Side-chain swaps in an antibody Fv against a Reichenbachiella DUF302 protein

The starting design is an antibody Fv that sits across a mostly helical face of its target, a DUF302 domain-containing protein from Reichenbachiella. Its heavy chain (HC) covers a helix and the neighboring strand, while its light chain (LC) meets the end of that helix. All structures and binding changes here are computed predictions, not laboratory measurements.

Target sequence: MSTHRSVGQDPTIYVSPHNIDQTLSNVYVGIDRNSHKYINTLYYQADSTGIGEFVGSVYVVEFSMDHIEDLVSCEPTVAFDLPLKIMIWEEQGDVYLSYVNPFVFKRRYFIKGCDELLDQVNKAMIRIVNDAIRTN

Starting design: VH: EVQLVQSGAEVKKPGESLKISCKGSGYDFNTHWIAWVRQMPGKGLEWMGMIFFLDNITRYSPSFQGQVTISADKSITTAYLQWSSLKASDTAMYYCARGRGILSLELGYWGQGTLVTVSS VL: DIVMTQTPLSSPVTLGQPASISCRSSQSLVNNNGDNLLSWLQQRPGQPPRLLIYKASDRFSGVPDRFSGSGAGTDFTLKISRVEAEDVGVYYCMQDLEPPLTFGGGTKVEIK

Backbone model:
């Protein structure tokens, strides 16, 4: 039904048992219930005239959490990957969610320290995704 | 000032279609839910569902899933509630309501209501 | 679906006296942040509902301080410290923890 990929892989991909409307609304409800700051949702469309094989819609939900600025104080170049993002898309009738594991930022930007904050960010993302794909 | 102005009262016959509207004004509506709430004559309140203006994502109460369509046109900040075939039991007052804050589910701002009467 | 049970059904009150309305939910309304996601609405005769209280105890903008909310978990109370003529109407509790949003059956407050 639902799947959870190991922490540390990029990207981490989950399968939702819900349709796209319910999956997205669950993500929105989850951001609100955890008192995170919603920023925006970006929309991308690939149609059959594209050069790749994917056809469909992709939603990228952007949000922030308390103390995210402390991550920037550890390494300013990490801001290139902020705000935090969860991607939702539909492919061949299945609905997926994905995010970049925050510890990937550590390698990408050569961050020294901030392991506790990176762990808090990862836990926040996992909580939103797990709540969104829960069947009960 | 946040305002929700609904379309006028409707008198219909069973089997007819209907689309009623809820136009928002004031502050930004894109990051807020608009809900539809039914009140049957002399009865309490029933949440029918909601729509998020930014992306038109909808969520329905199980009791209303498949019975109505909720939609929006964000270019004119208007939400809609639509029936393809009305029944006498659809006679009720229908309210739209906006969430209190960004993504909030609390129903902070309410329209004036649209009375729908369905009789043969 | 979370069931909301509201008592009393009717509350006739002498002008200037207090009124108290109870609401019970079938499950806890506490969110991940510790907030109690319970709202109180007022519907005056012939008018749409309006929000009075959110998060169990926070007064919405423009609501007089004679209205107060309390409670946690599954048990909640709305109090009107001194009922005025304009307070006549039906009061509803509503859970806003999760869709589908659900309402109590309403309490009619009237002047006797």

Numbering runs sequentially along each chain, and residues marked HC or LC belong to the binder. HC Trp33, Phe52, Asp55 and Leu103 gather around target Tyr28, and HC Thr31, Phe52, Ile102 and Leu103 touch target Tyr38. HC Ile57, Thr58 and Arg59 lie along target Asp21 to Asn26. The LC loops reach target Val29 and Arg33 to Ser35. Each variant is compared with the parent sequence, meaning the best design up to that point.

The first swap, HC Thr58→Tyr, replaces a threonine that hydrogen-bonds to target Asp21. Against the parent sequence, it is predicted to leave a far poorer binder. The variant has no reliable pose, so any explanation is tentative, but a large ring may not fit where the small hydroxyl side chain meets the acid.

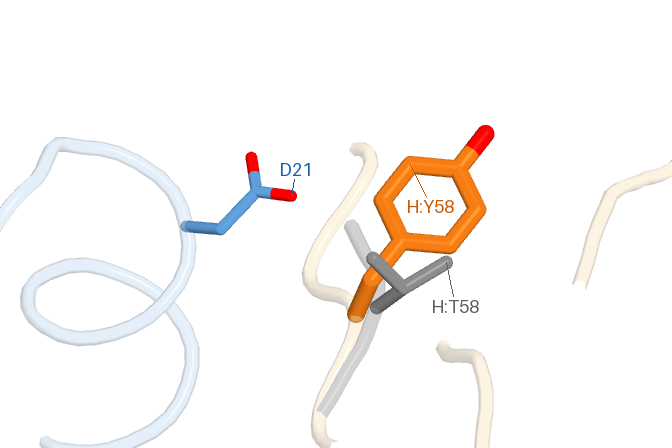
HC Thr58→Tyr is laid onto the parent's pose near target Asp21, with the old side chain in gray, the new one in orange and the target in blue. Here and below, any dashes link polar atoms that lie close in one sampled model; the description keeps to bonds found in a majority of the models.

LC Leu37→Tyr changes a residue that has no steady contact with the target. With this swap, the modelled hold tightens, and the variant becomes the parent sequence. The tyrosine rests against target Arg33, probably because its longer, flat side chain offers a good surface for the arginine.

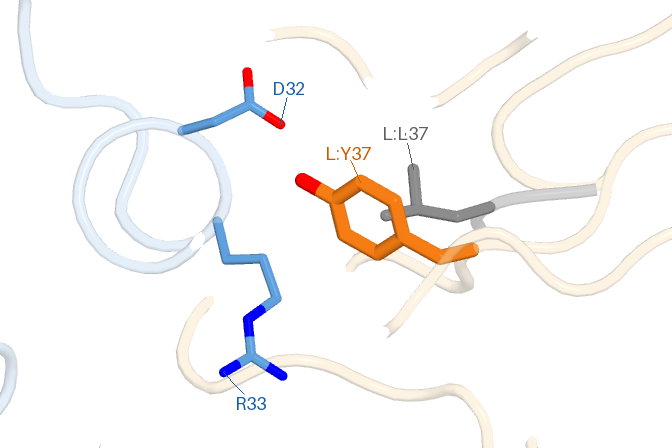
LC Leu37→Tyr is shown with target Asp32 and Arg33.

HC Phe52→Leu replaces a ring that touches both target Tyr28 and Tyr38. In this variant the predicted hold is weaker, so the phenylalanine stays. Leucine reaches only Tyr28, HC Trp33 and Asp55 stop packing against that tyrosine, and HC Thr58 loses its bond to target Asp21. HC Ile57 gains contact with target Tyr28, but the cluster seems to fit better around phenylalanine.

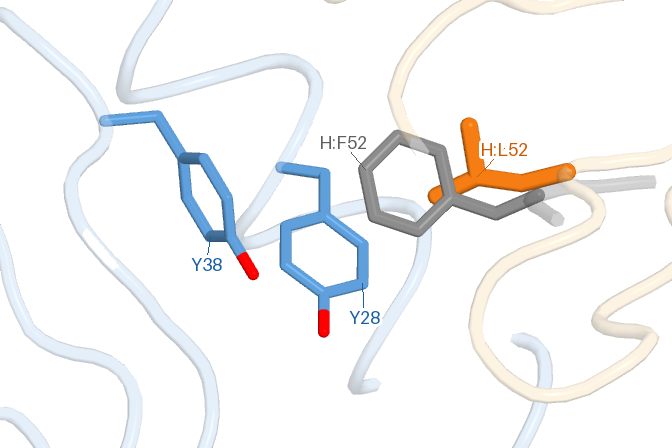
HC Phe52→Leu is shown with target Tyr28 and Tyr38.

HC Asp55→Met and HC Arg59→Leu come together. The aspartate touches and hydrogen-bonds to target Tyr28, while the arginine touches target Gln22 and bonds to Ser25 and Asn26. Predicted association is on par with the parent sequence, which is retained. Methionine lies against target Thr41, Tyr43 and Tyr59, leucine keeps only Gln22, and HC Leu103 loses target Asp32. New packing may offset the lost hydrogen bonds, though the two swaps cannot be judged separately.

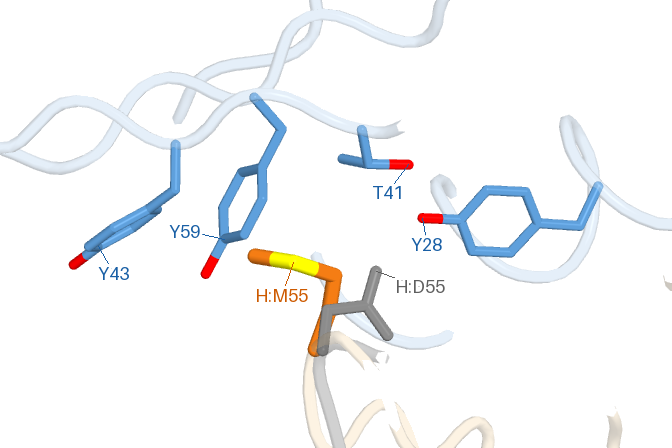
HC Asp55→Met is shown with target Tyr28, Thr41, Tyr43 and Tyr59.

HC Ile57→Arg alters a side chain lying against target Asp21 and Leu24. The result is expected to be a much poorer binder and is set aside. No dependable pose emerges. Although arginine could in principle pair with the aspartate, a compact nonpolar group probably suits the surface by Leu24 better.

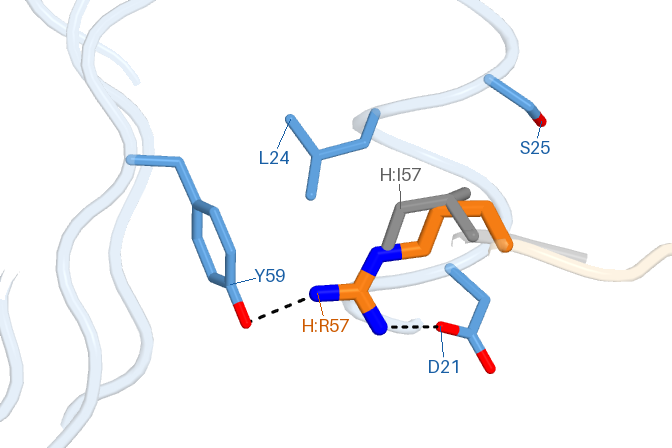
HC Ile57→Arg is shown with target Asp21, Leu24, Ser25 and Tyr59.

HC Leu105→His replaces a leucine that contacts target Val29 in the parent sequence. With histidine, the computed hold loosens sharply, and the swap is dropped. The Fv cannot be placed with confidence. A polar ring is plausibly a poor partner for valine, whose side chain offers no hydrogen bonds.

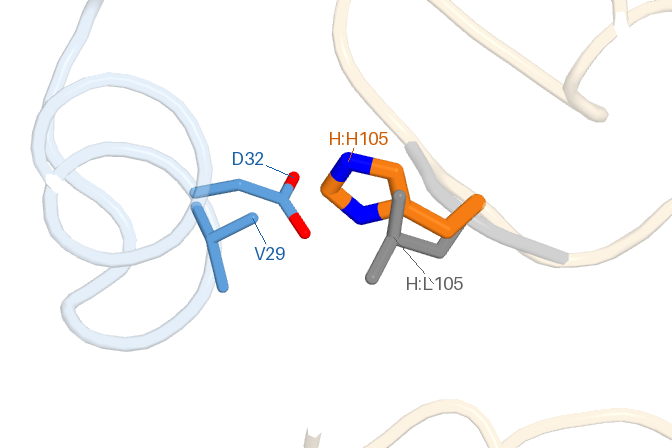
HC Leu105→His is laid onto the parent's pose near target Val29 and Asp32.

The next variant pairs HC Ile57→Tyr, at the contact with target Asp21 and Leu24, with LC Leu97→Glu, at a contact with target Arg33. Its predicted hold is far weaker, and neither swap is kept. There is no trustworthy pose to inspect. Crowding at HC position 57 would agree with the arginine result, but the glutamate could also be responsible.

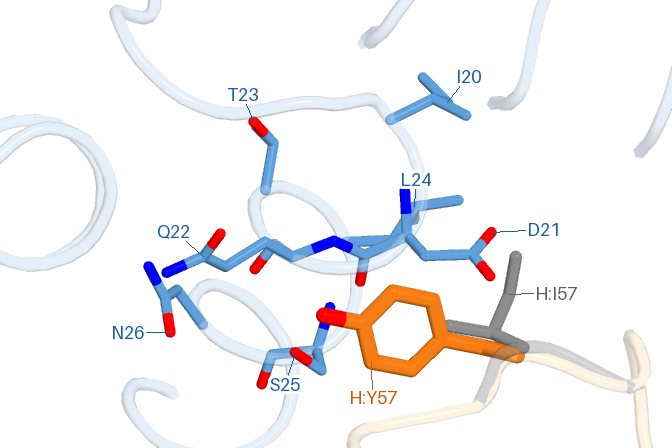
HC Ile57→Tyr is laid onto the parent's pose along target Ile20 to Asn26.

LC Asn31→Tyr and LC Asn32→Gln change adjacent residues. The first asparagine touches target Arg33 and bonds to its backbone, and the second bonds to target Asn34 and touches Arg127. Association is predicted to be favored over the parent sequence, and both swaps carry forward. The tyrosine packs against target Arg33 and Asp131 and hydrogen-bonds to Asn34 and Asp131, while the glutamine keeps Arg127. Elsewhere, HC Arg59 trades its bond to target Asn26 for packing against Ser25, and HC Glu106 comes near the like-charged target Asp32. The wider LC contact may explain the gain, but this variant isolates neither swap.

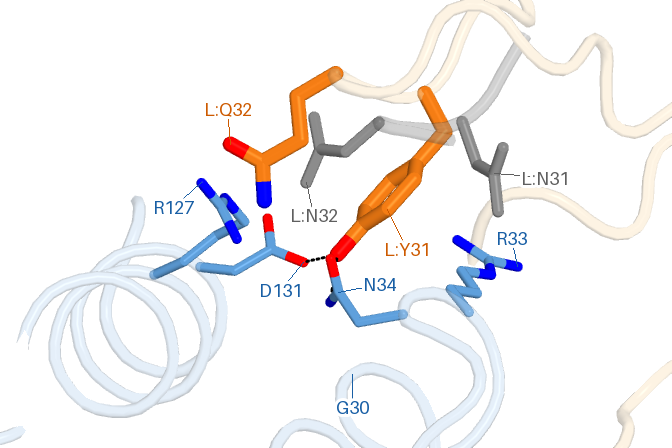
LC Asn31→Tyr and LC Asn32→Gln are shown with target Gly30, Arg33, Asn34, Arg127 and Asp131.

HC Leu103→Phe changes a residue nestled among target Tyr28, Ile31, Asp32 and Tyr38. It is predicted to make a far poorer binder, so the leucine remains. The ring keeps these partners except Asp32. HC Trp33 and Asp55 lose their packing against target Tyr28, which HC Ile57 now touches, and HC Phe52 loses target Tyr38. The extra bulk likely pushes its neighbors out of place.

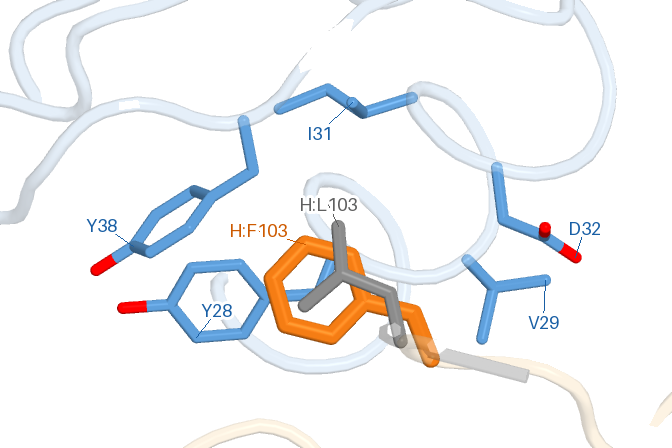
HC Leu103→Phe is shown with target Tyr28, Val29, Ile31, Asp32 and Tyr38.

LC Tyr37→Gln replaces the ring beside target Arg33. With glutamine, the modelled hold loosens, and the parent sequence stands. Glutamine still touches Arg33, and the variant even adds a salt bridge from LC Asp96 to that arginine, plus HC hydrogen bonds to target Asp21 and Asn26. These contacts do not explain the loss, though tyrosine's advantage over both leucine and glutamine suggests that an aromatic face matters.

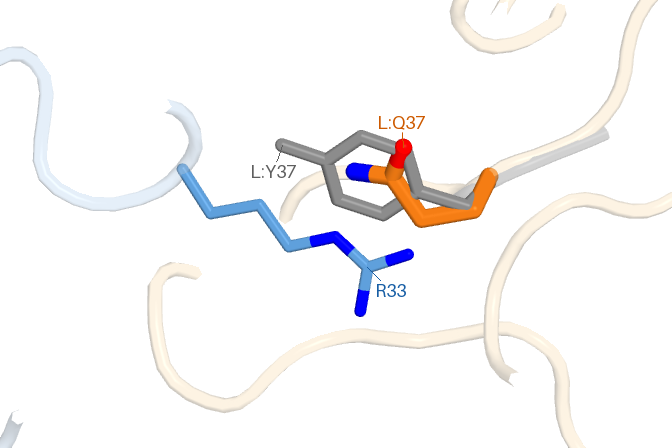
LC Tyr37→Gln is shown with target Arg33.

HC Thr58→His and HC Ser104→Asn replace residues that hydrogen-bond to target Asp21 and Asp32, respectively. Computed association is strongly disfavored relative to the parent sequence, and the pair is discarded. Asparagine keeps the bond to Asp32, whereas histidine only grazes Asp21. This fits the idea that rings are awkward at HC position 58, without clearing the asparagine.

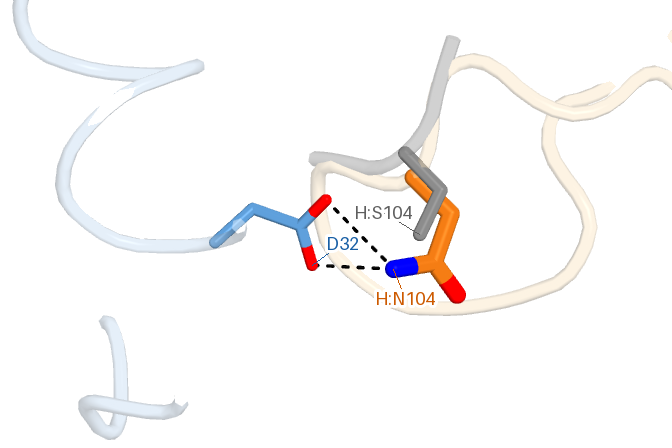
HC Ser104→Asn is shown with target Asp32.

LC Gln32→Ser shortens a side chain that leans on target Arg127. In this variant the predicted hold is stronger, making it the new parent sequence. Serine forms a backbone hydrogen bond with Arg127 and also bonds to target Asp131. LC Tyr31 gains target Val29 while giving up its bond to Asn34, and HC Thr58 adds a backbone bond to target Asp21. The smaller residue may let the loop settle closer.

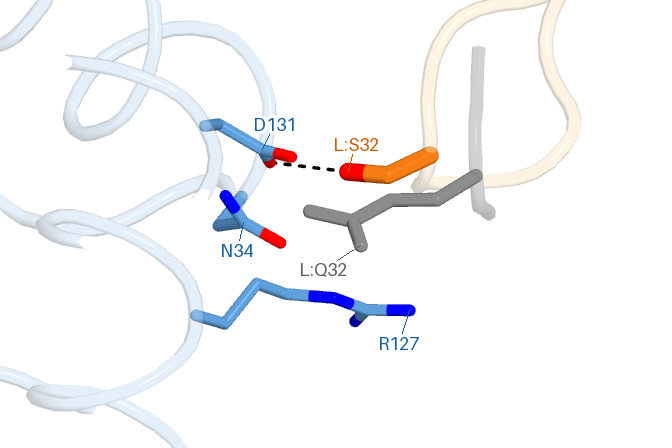
LC Gln32→Ser is shown with target Asn34, Arg127 and Asp131.

LC Tyr31→Asn restores the starting residue where tyrosine touches target Val29, Arg33 and Asp131 and bonds to the last of these. The swap is predicted to leave a much poorer binder and is not adopted. Asparagine only brushes Arg33, and HC Thr58 loses its backbone bond to target Asp21. This single swap isolates the tyrosine's value beside LC Ser32, which probably comes from spanning two helical segments of the target.

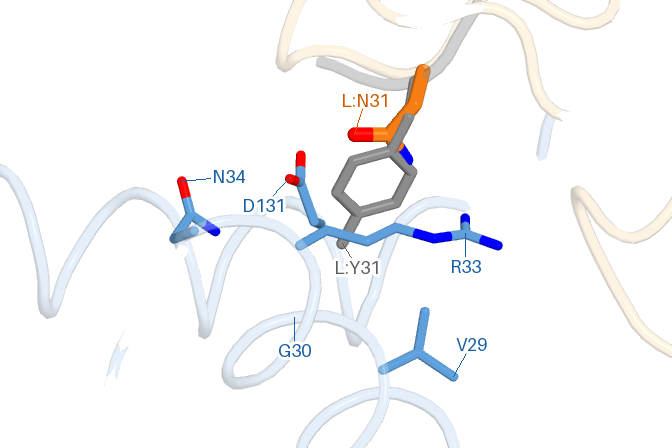
LC Tyr31→Asn is shown with target Val29, Gly30, Arg33, Asn34 and Asp131.

HC Thr31→Val exchanges a hydroxyl for a methyl group in a residue touching target Tyr38. The modelled hold is essentially unchanged, and the threonine stays. Valine makes the same contact, suggesting that the hydroxyl contributes little.

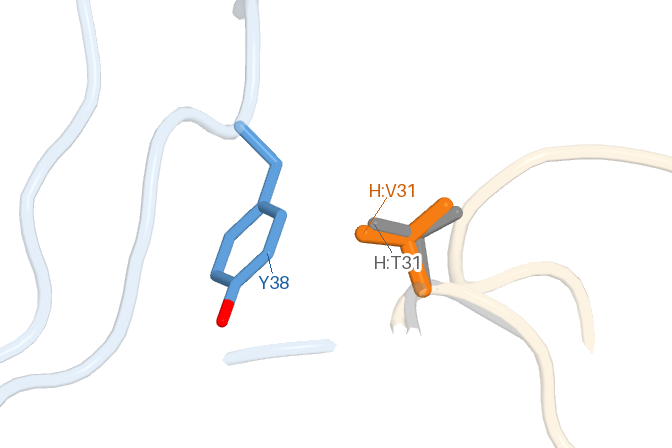
HC Thr31→Val is shown with target Tyr38.

HC Phe52→Tyr is combined with LC Tyr31→Asn. The phenylalanine contacts target Tyr28 and Tyr38, and the LC tyrosine contacts target Val29, Arg33 and Asp131. Predicted association is heavily disfavored, so the parent sequence is kept. The new HC tyrosine reaches only Tyr28, and the asparagine scarcely meets Arg33 and Asp131. HC Leu54, Arg59 and Ile102 lose target Thr41, Asp21 and Tyr38, respectively, although the arginine regains a bond to target Asn26. Since the LC swap causes a large loss alone, the effect of HC Tyr52 is unresolved.

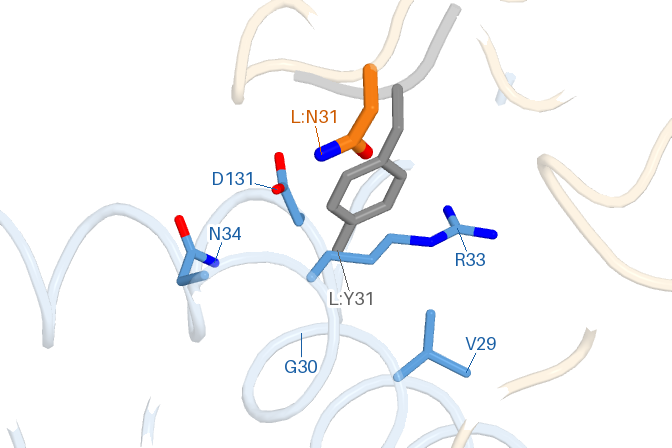
LC Tyr31→Asn in the paired variant is shown with target Val29, Gly30, Arg33, Asn34 and Asp131.

The best design of the series differs from the start by LC Asn31→Tyr, Asn32→Ser and Leu37→Tyr. It has a confidently modelled interface and is predicted to bind far better than the starting design.

Final design: VH: EVQLVQSGAEVKKPGESLKISCKGSGYDFNTHWIAWVRQMPGKGLEWMGMIFFLDNITRYSPSFQGQVTISADKSITTAYLQWSSLKASDTAMYYCARGRGILSLELGYWGQGTLVTVSS VL: DIVMTQTPLSSPVTLGQPASISCRSSQSLVYSNGDNYLSWLQQRPGQPPRLLIYKASDRFSGVPDRFSGSGAGTDFTLKISRVEAEDVGVYYCMQDLEPPLTFGGGTKVEIK

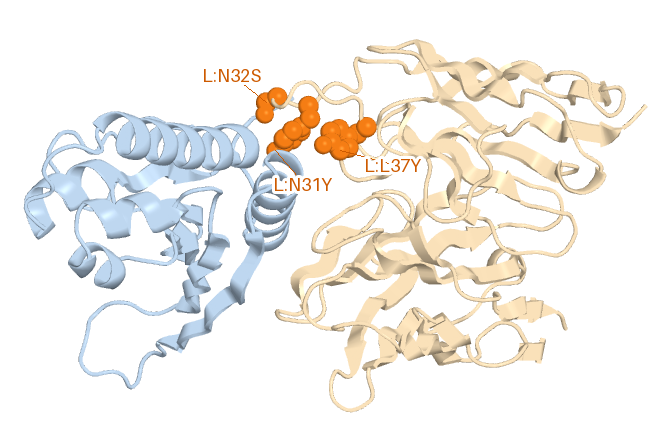
The whole final complex is shown with the target in pale blue, the binder in pale orange and the side chains that differ from the start as orange spheres.

On the LC side, the predictions favor aromatic residues around target Arg33, with Tyr37 beside it and Tyr31 extending to target Val29 and Asp131. At LC position 32 they prefer a short hydrogen-bonding serine to glutamine. Polar amides in place of either tyrosine are disfavored.

On the HC side, they favor closely fitted nonpolar residues: Phe52 and Leu103 against target Tyr28 and Tyr38, Ile57 against target Leu24, and Leu105 against target Val29. Small, polar HC Thr58 suits target Asp21. HC position 31 accepts valine, and HC positions 55 and 59 tolerate methionine and leucine as a pair. The predictions argue against rings at HC positions 58 and 103, long or charged side chains at 57, a polar ring at 105, and trimming the ring at 52 to leucine.